# Binding an acidic loop on a DUF952 protein

How can a helical minibinder grip a surface made largely of loops, where acidic side chains and backbone polar groups lie among hydrophobic ones? Covering a polar group costs it contact with water, so shape and chemistry both matter. That is the problem at this site on a bacterial DUF952 domain-containing protein.

Target sequence: MSDRIIYHITSAQEWDLAQSQGEYEPRQFAAEGFIHCSHAHQLEAVMKRFFQGQTDLVVLEINSAALKCDVIEENLEGGAELYPHIYGKLPLDAVIDCKYF

Starting binder: GSLEERFAEFTERYIEEEFPEKVKEGLSEEELKKLFAEINQEIFNAFVEEVLEAEYGPEEAEEKKEEGIKIRKRVARKIREELRERYEELLNQ

Predicted starting complex, target first:
């Protein structure tokens, strides 16, 4: 069975903090309780719509099969597409690659 | 009450009265997760249509819907947990 690979966009600053702490928690996690992710085919559109012109971004490549928490395919924003949401903090060993922009 | 209290009350009624008709036996864990995510969205859509759009003019209903989206993000996990509890109750009847 192939692993399920999903992607999360964050800042270099947030990713540096996560590496020093041993796990990743985005700023909105305390309020929302999940990490917003994208499938590979959704990534380009998300980058263009929400991160255009921003520097020092990092895209995390995540093996969702390595996660112990729920990963829920859902739409909470009112759009047409479902996105994977990680309902827990992200352990660093689930991150299989990162790419800086 | 507040919009959050109204949504919580609507959700509780939906889980008690509407959800049982959507349950099937023999679902895998993956199928359950998908079902609960679908029902979570159906609850919000019904709330928008039956409460917000029914009670407010178009402009005010849209503002309430935007606030409702923020609320549902905060409570999506809780609603999923309540759906699972209700599902397990129905299986034990």
């Amino acid at each position: 069975m192939s692993d399920r690979i999903i992607y999360h966009i964050t800042s270099a600053q947030e990713w540096d903090l996560a590496q020093s702490q041993g796990e990743y928690e985005p700023r909105q996690f305390a309020a929302e309780g999940f990490i917003h992710c994208s499938h590979a085919h959704q990534l380009e559109a998300v980058m263009k719509r929400f991160f255009q012109g921003q520097t020092d971004l990092v895209v995390l490549e995540i093996n969702s099969a390595a996660l112990k928490c729920d990963v829920i395919e859902e739409n909470l924003e009112g759009g047409a597409e479902l996105y994977p949401h990680i309902y827990g903090k992200l352990p660093l060993d689930a991150v299989i690659d990162c790419k800086y922009f | 009450g507040s919009l959050e209290e109204r949504f919580a009350e609507f959700t509780e009624r939906y889980i008690e009265e509407e959800f049982p008709e959507k349950v099937k036996e023999g679902l895998s864990e993956e199928e359950l997760k998908k079902l609960f995510a679908e029902i979570n969205q159906e609850i919000f859509n019904a709330f928008v249509e039956e409460v917000l759009e029914a009670e407010y003019g178009p402009e005010e209903a849209e503002e309430k819907k935007e606030e409702g989206i923020k609320i549902r993000k905060r409570v999506a996990r809780k609603i999923r947990e309540e759906l699972r509890e209700r599902y397990e109750e129905l299986l034990n009847q």

All structures and binding effects here are computed, not measured, and may be mistaken. Each step makes substitutions in the incumbent, the best binder so far.

## K33A, R72K, R77G and R80M

Binder K33 forms a salt bridge with target D70, R72 and R77 hydrogen-bond to the target backbone at N75 and Y87 respectively, and R80 rests against target I72 and Y87. Is complex formation favoured or disfavoured by these substitutions?

Disfavoured, the prediction says, so the incumbent stays. The salt bridge and both hydrogen bonds vanish. New contacts, including a backbone bond from binder G77 to target E32, apparently fail to compensate.

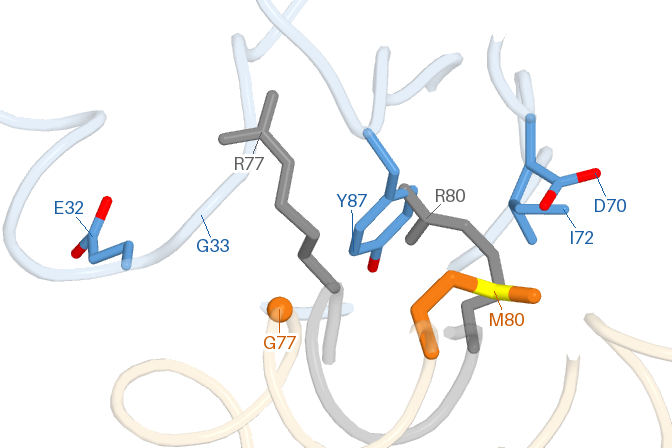
R80M and R77G near target E32, D70, I72 and Y87, with the old binder laid onto the new pose, old side chains gray, new ones orange and target residues blue. Here and below, any dashes link polar atoms that lie close in one sampled model; the text goes by what most predictions agree on, which may be fewer bonds.

## R72L

Binder R72 bonds to the backbone of target N75 and leans on target L76. Does the R72L variant bind more tightly than the incumbent?

No, predicted binding is essentially unchanged, and the incumbent stays. Leucine keeps the contact with target L76, while binder Q41 settles against target N75. The arginine's hydrogen bond seems dispensable.

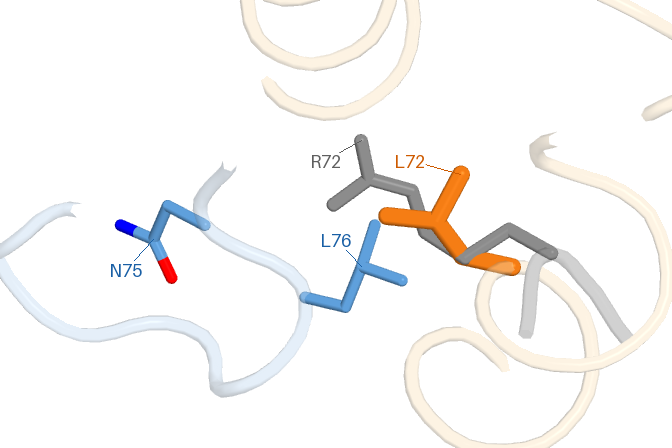
R72L beside target N75 and L76.

## Q41N, N45R, G68L and K73Y

Binder Q41 grazes target N75, while N45 and G68 make no lasting contact. Binder K73 lies against target F34 and L76 and forms salt bridges with E32 and E77. Would this variant be preferred for engaging the target?

Yes, it is predicted to bind better and becomes the incumbent. Binder Y73 keeps lysine's neighbours, adds target H36 and hydrogen-bonds to target E77. Binder N41 bonds to the target backbone at N75, and R72 switches to that of L76. The aromatic ring may fill this patch better, though this step cannot apportion credit.

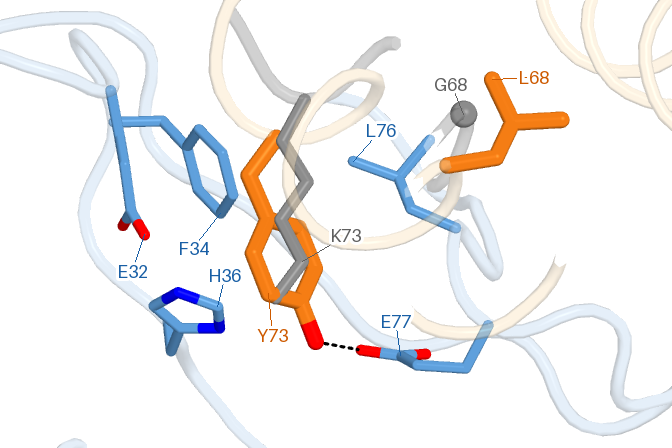
K73Y and G68L, with target E32, F34, H36, L76 and E77.

## R77I

Binder R77 lies against target Y87 and bonds to its backbone. Would R77I hurt how this binder sticks?

Yes, it is predicted to hurt badly, and arginine stays. The variant cannot be placed reliably on the target. A short, branched side chain with no hydrogen-bond donor probably cannot replace arginine's reach.

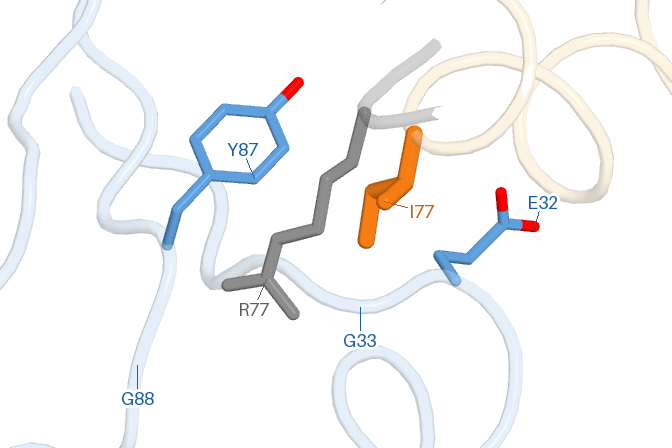
R77I near target E32, G33, Y87 and G88.

## K33L, N41D, R72F and A76L

Binder K33 pairs with target D70, N41 and R72 bond to the target backbone, and A76 sits against target L76. Should you expect these substitutions to boost binding?

No, expect a steep decline, leaving the incumbent in place. No dependable bound arrangement emerges. Losing a salt bridge, adding an acid near an acidic surface and crowding target L76 could each contribute.

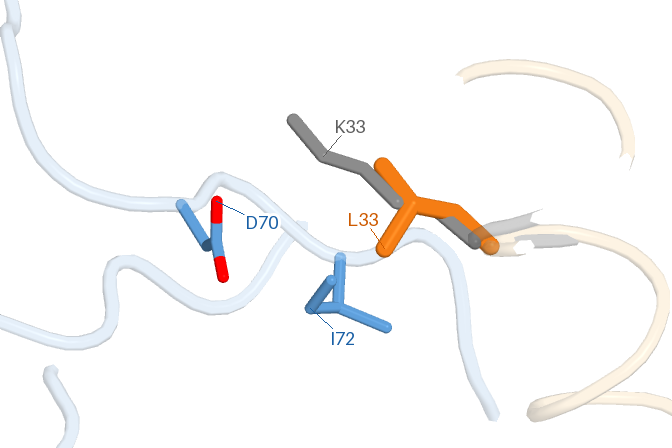
K33L near target D70 and I72, with the variant laid onto the earlier design's pose.

## F44W, Y73Q and R77Q

Binder F44 touches target G78, Y73 covers the patch around target F34, and R77 holds target Y87. Is complex formation favoured or disfavoured by these substitutions?

Strongly disfavoured in the prediction, so none is kept. The complex is too uncertain to assign contacts. Glutamine offers neither tyrosine's ring nor arginine's charge, plausible losses that cannot be separated from the effect of tryptophan's bulk.

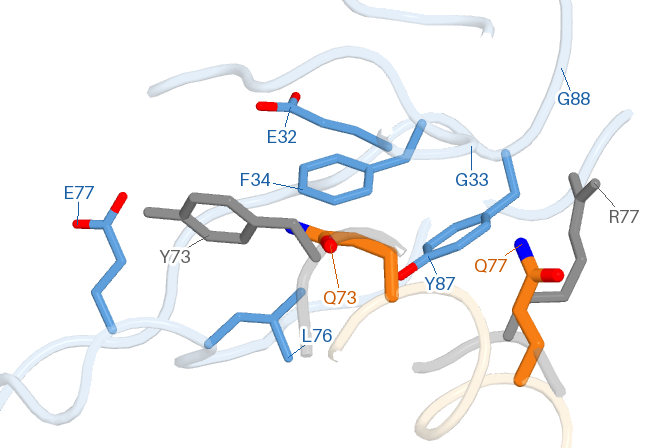
Y73Q and R77Q near target E32, F34, L76, E77 and Y87.

## G1M

Binder G1, at the chain's tip, has no persistent target contact. Does the G1M variant bind more tightly than the incumbent?

Yes, it is predicted to, and it becomes the incumbent. Methionine makes no lasting contact either. Elsewhere, binder A37 meets target E74, N41 rests against target N75, and R72 regains its bond to that residue's backbone. The contacts do not explain how this substitution helps.

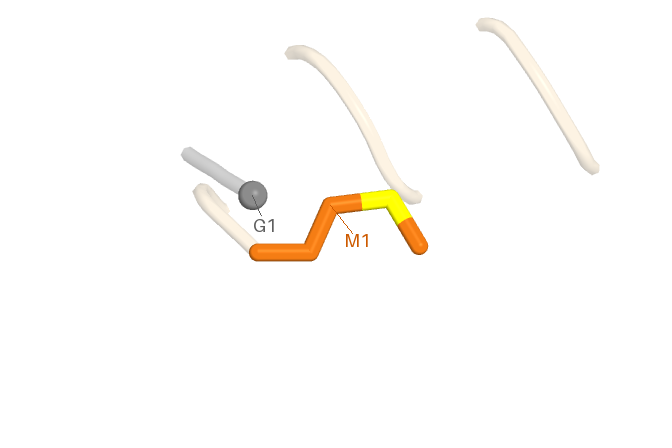
G1M, with no target residue close enough to be drawn.

## Y73K

Binder Y73 contacts target E32, F34, H36, L76 and E77, hydrogen-bonding to the last. Would Y73K, restoring the original lysine, be preferred?

No, the incumbent is predicted to bind better and stays. Lysine forms a salt bridge with target E77 but misses H36, and the previous step's gains disappear. This isolated reversal suggests that the ring's coverage is worth more here than a complementary charge.

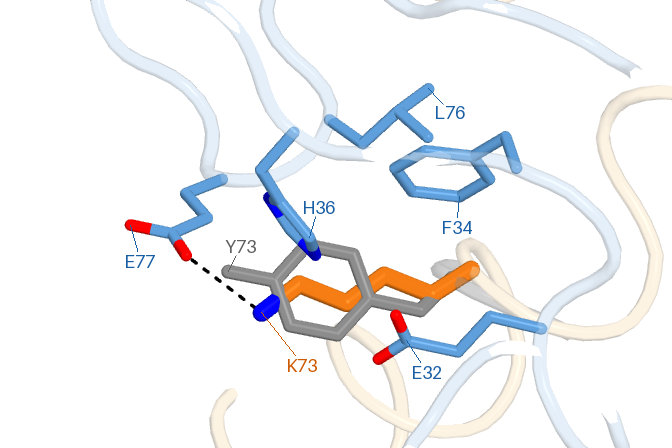
Y73K among target E32, F34, H36, L76 and E77.

## R77F

Binder R77 both touches target Y87 and bonds to its backbone. Would R77F hurt binding?

Yes, it is predicted to hurt and is dropped. Phenylalanine still meets Y87 but cannot donate the hydrogen bond. Binder R80 also loses a salt bridge to target E74 and a hydrogen bond to Y87. Nonpolar contact alone appears insufficient.

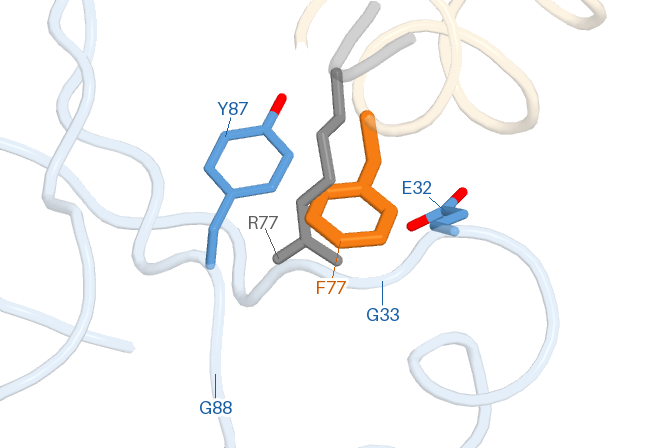
R77F near target E32, G33, Y87 and G88.

## M1Q, I69M, Y73K and R74K

Binder M1 has no regular partner, I69 touches target E77, Y73 covers the target's F34 and H36 patch, and R74 skims target A31. Should you expect these substitutions to boost binding?

No, expect a large decline, and the incumbent stays. Binder M69 adds contact with target G78, but K73 again misses target H36, and R72 loses its bond to target L76. The drop exceeds that for Y73K alone, suggesting that the other substitutions collectively add harm.

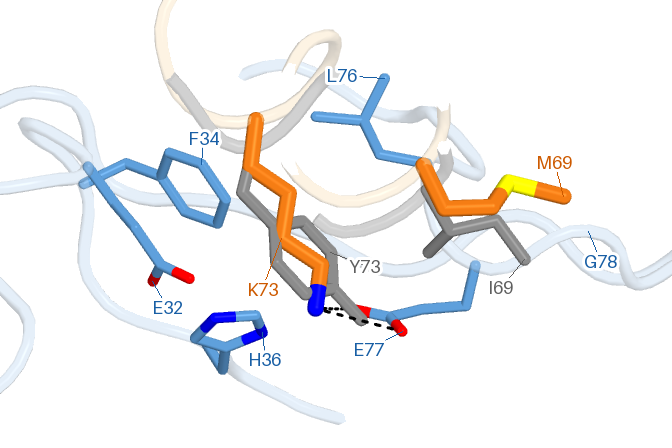
Y73K and I69M near target F34, H36, E77 and G78.

## R77M

Binder R77 reaches the backbone of target Y87 with a long, flexible side chain. Is complex formation favoured or disfavoured by R77M?

Disfavoured, as modelled, so arginine remains. Methionine touches Y87 without the hydrogen bond, and binder R80 again loses its polar links. As with phenylalanine, the likely deficit is arginine's charged, hydrogen-bonding tip.

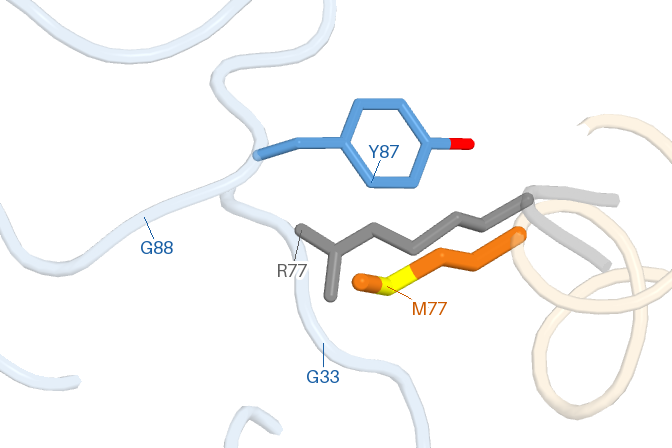
R77M beside target G33, Y87 and G88.

## F44E, Y73A and A76G

Binder F44 now only brushes target G78, while Y73 spans the patch around target F34 and A76 meets target L76. Does this variant bind more tightly than the incumbent?

No, predicted binding is far weaker, and the incumbent stays. No convincing placement is found. Possible causes include lost contact surface, a helix loosened by glycine and repulsion of the added glutamate.

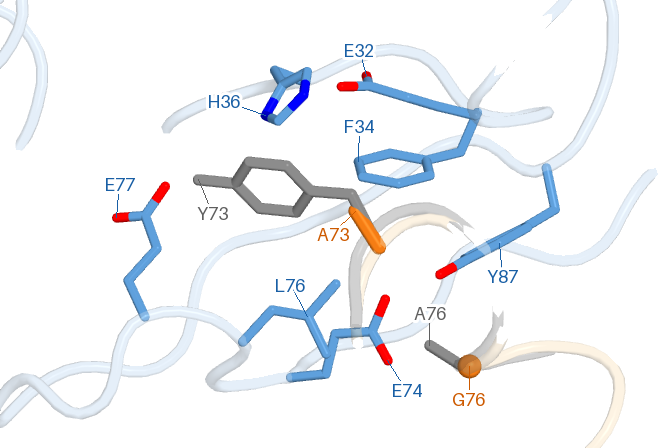
Y73A and A76G near target F34, H36, L76 and Y87, with the variant laid onto the earlier design's pose.

## R74L

Binder R74 makes only glancing contact with target A31. Would the R74L variant be preferred?

No, the incumbent is expected to bind better and remains. Leucine settles against target A31 and E32, and binder N41 gains bonds to the target backbone at G78 and G79. However, binder A37 loses its contact with target E74, and R72 its bond to target N75. Those losses, or reduced positive charge near an acidic surface, may outweigh the gains.

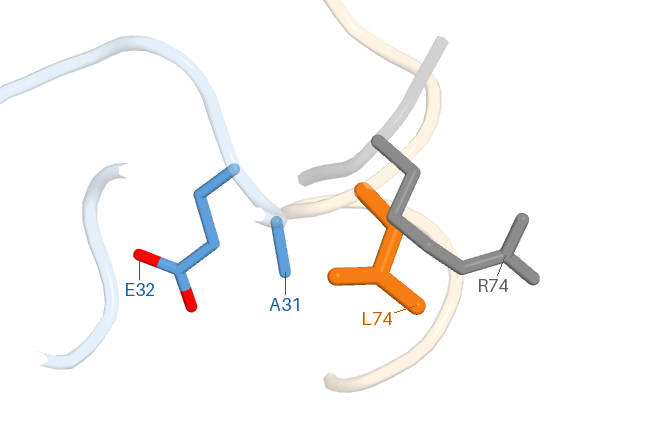
R74L beside target A31 and E32.

## F44R, I69L, R72N and R74Q

Binder F44 and R74 graze the target, I69 touches target E77, and R72 bonds to the target backbone at N75 and L76. Would these substitutions hurt binding?

Yes, they are predicted to hurt, and none is kept. Binder N72 makes neither bond, Y73 loses its snug fit against target E77, and R80 loses its bond to target Y87. A new bond from binder R77 to the backbone of target G33 apparently cannot offset this loosening.

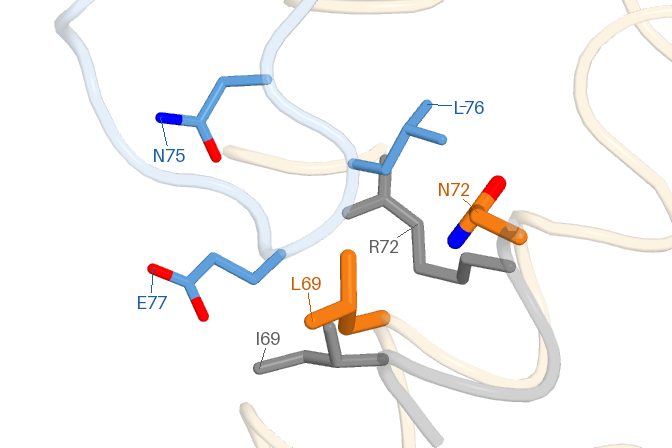
R72N and I69L near target N75, L76 and E77.

## L32K, N41G and R72N

Binder L32 has no lasting target contact, N41 rests against target N75, and R72 bonds to the target backbone at N75 and L76. Should you expect these substitutions to boost binding?

Yes, a boost is predicted, and this variant becomes the incumbent. Here binder N72 touches target L76 and bonds to its backbone, while F44 and R45 gain contact with target E77 and G78 respectively. Binder K32 finds no steady partner. Glycine may let its helix sit closer to the target loop, but no substitution is tested alone.

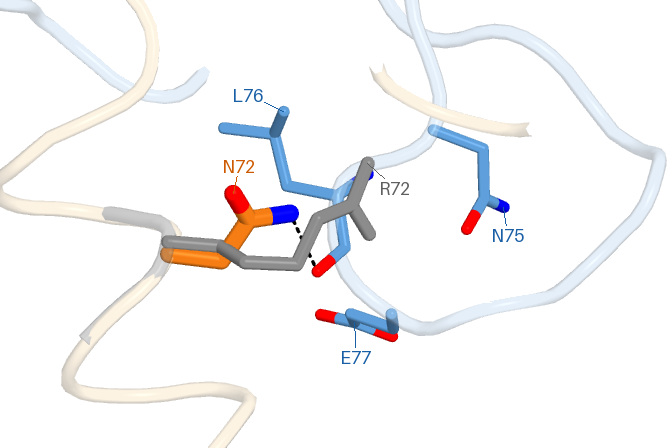
R72N beside target N75, L76 and E77.

## A37P, R74H and R77Y

Binder A37 skims the target strand from I72 to E74, R74 grazes target A31, and R77 bonds to target Y87. Is complex formation favoured or disfavoured by these substitutions?

Strongly disfavoured, by prediction, so the incumbent stays. Binder H74 bonds to the backbone of target A31, but Y77 scarcely meets target Y87, and K33 loses target D70 and I72. Both helix distortion by proline and the missing arginine could contribute.

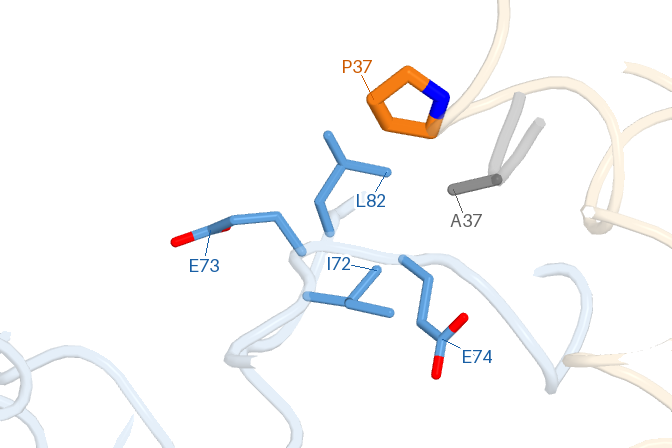
A37P near target I72, E73, E74 and L82.

## What this target wants from a binder

The best design carries G1M, L32K, Q41G, N45R, G68L, R72N and K73Y. It is predicted to bind far better than the start, with a confidently modelled interface.

Final sequence: MSLEERFAEFTERYIEEEFPEKVKEGLSEEEKKKLFAEINGEIFRAFVEEVLEAEYGPEEAEEKKEELIKINYRVARKIREELRERYEELLNQ

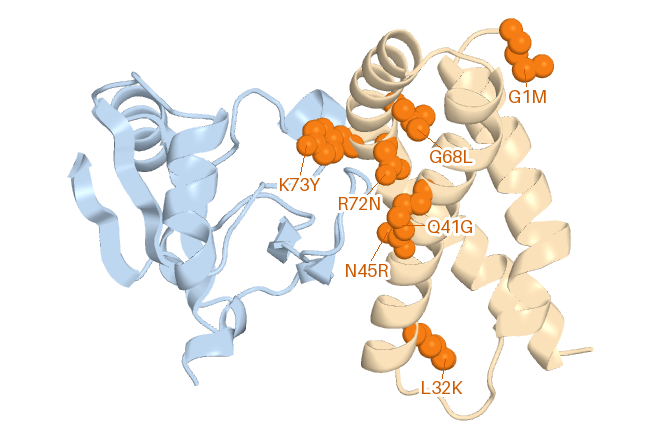
The final complex, with the target pale blue, the binder pale orange and side chains that differ from the start as orange spheres.

The predictions favour two anchors on the binder's third helix: tyrosine at 73, covering target F34 and H36 while bonding to E77, and arginine at 77, bonding to the backbone of target Y87. Single substitutions support both.

Evidence for the surrounding positions comes mostly from contacts and grouped substitutions. Positive side chains at binder 33 and 80 pair with target D70 and E74, while binder F44, R45, I69, N72 and the small A76 hold the target loop from L76 to G78. Position 72 tolerates leucine, and asparagine there appears in both a gain and a loss. Methionine at 1 is favoured for unexplained reasons.

The predictions discourage replacing binder R77, returning to lysine at 73 and putting leucine at 74. Less directly, they caution against acids at 41 or 44, proline at 37 and changing the size of residue 76.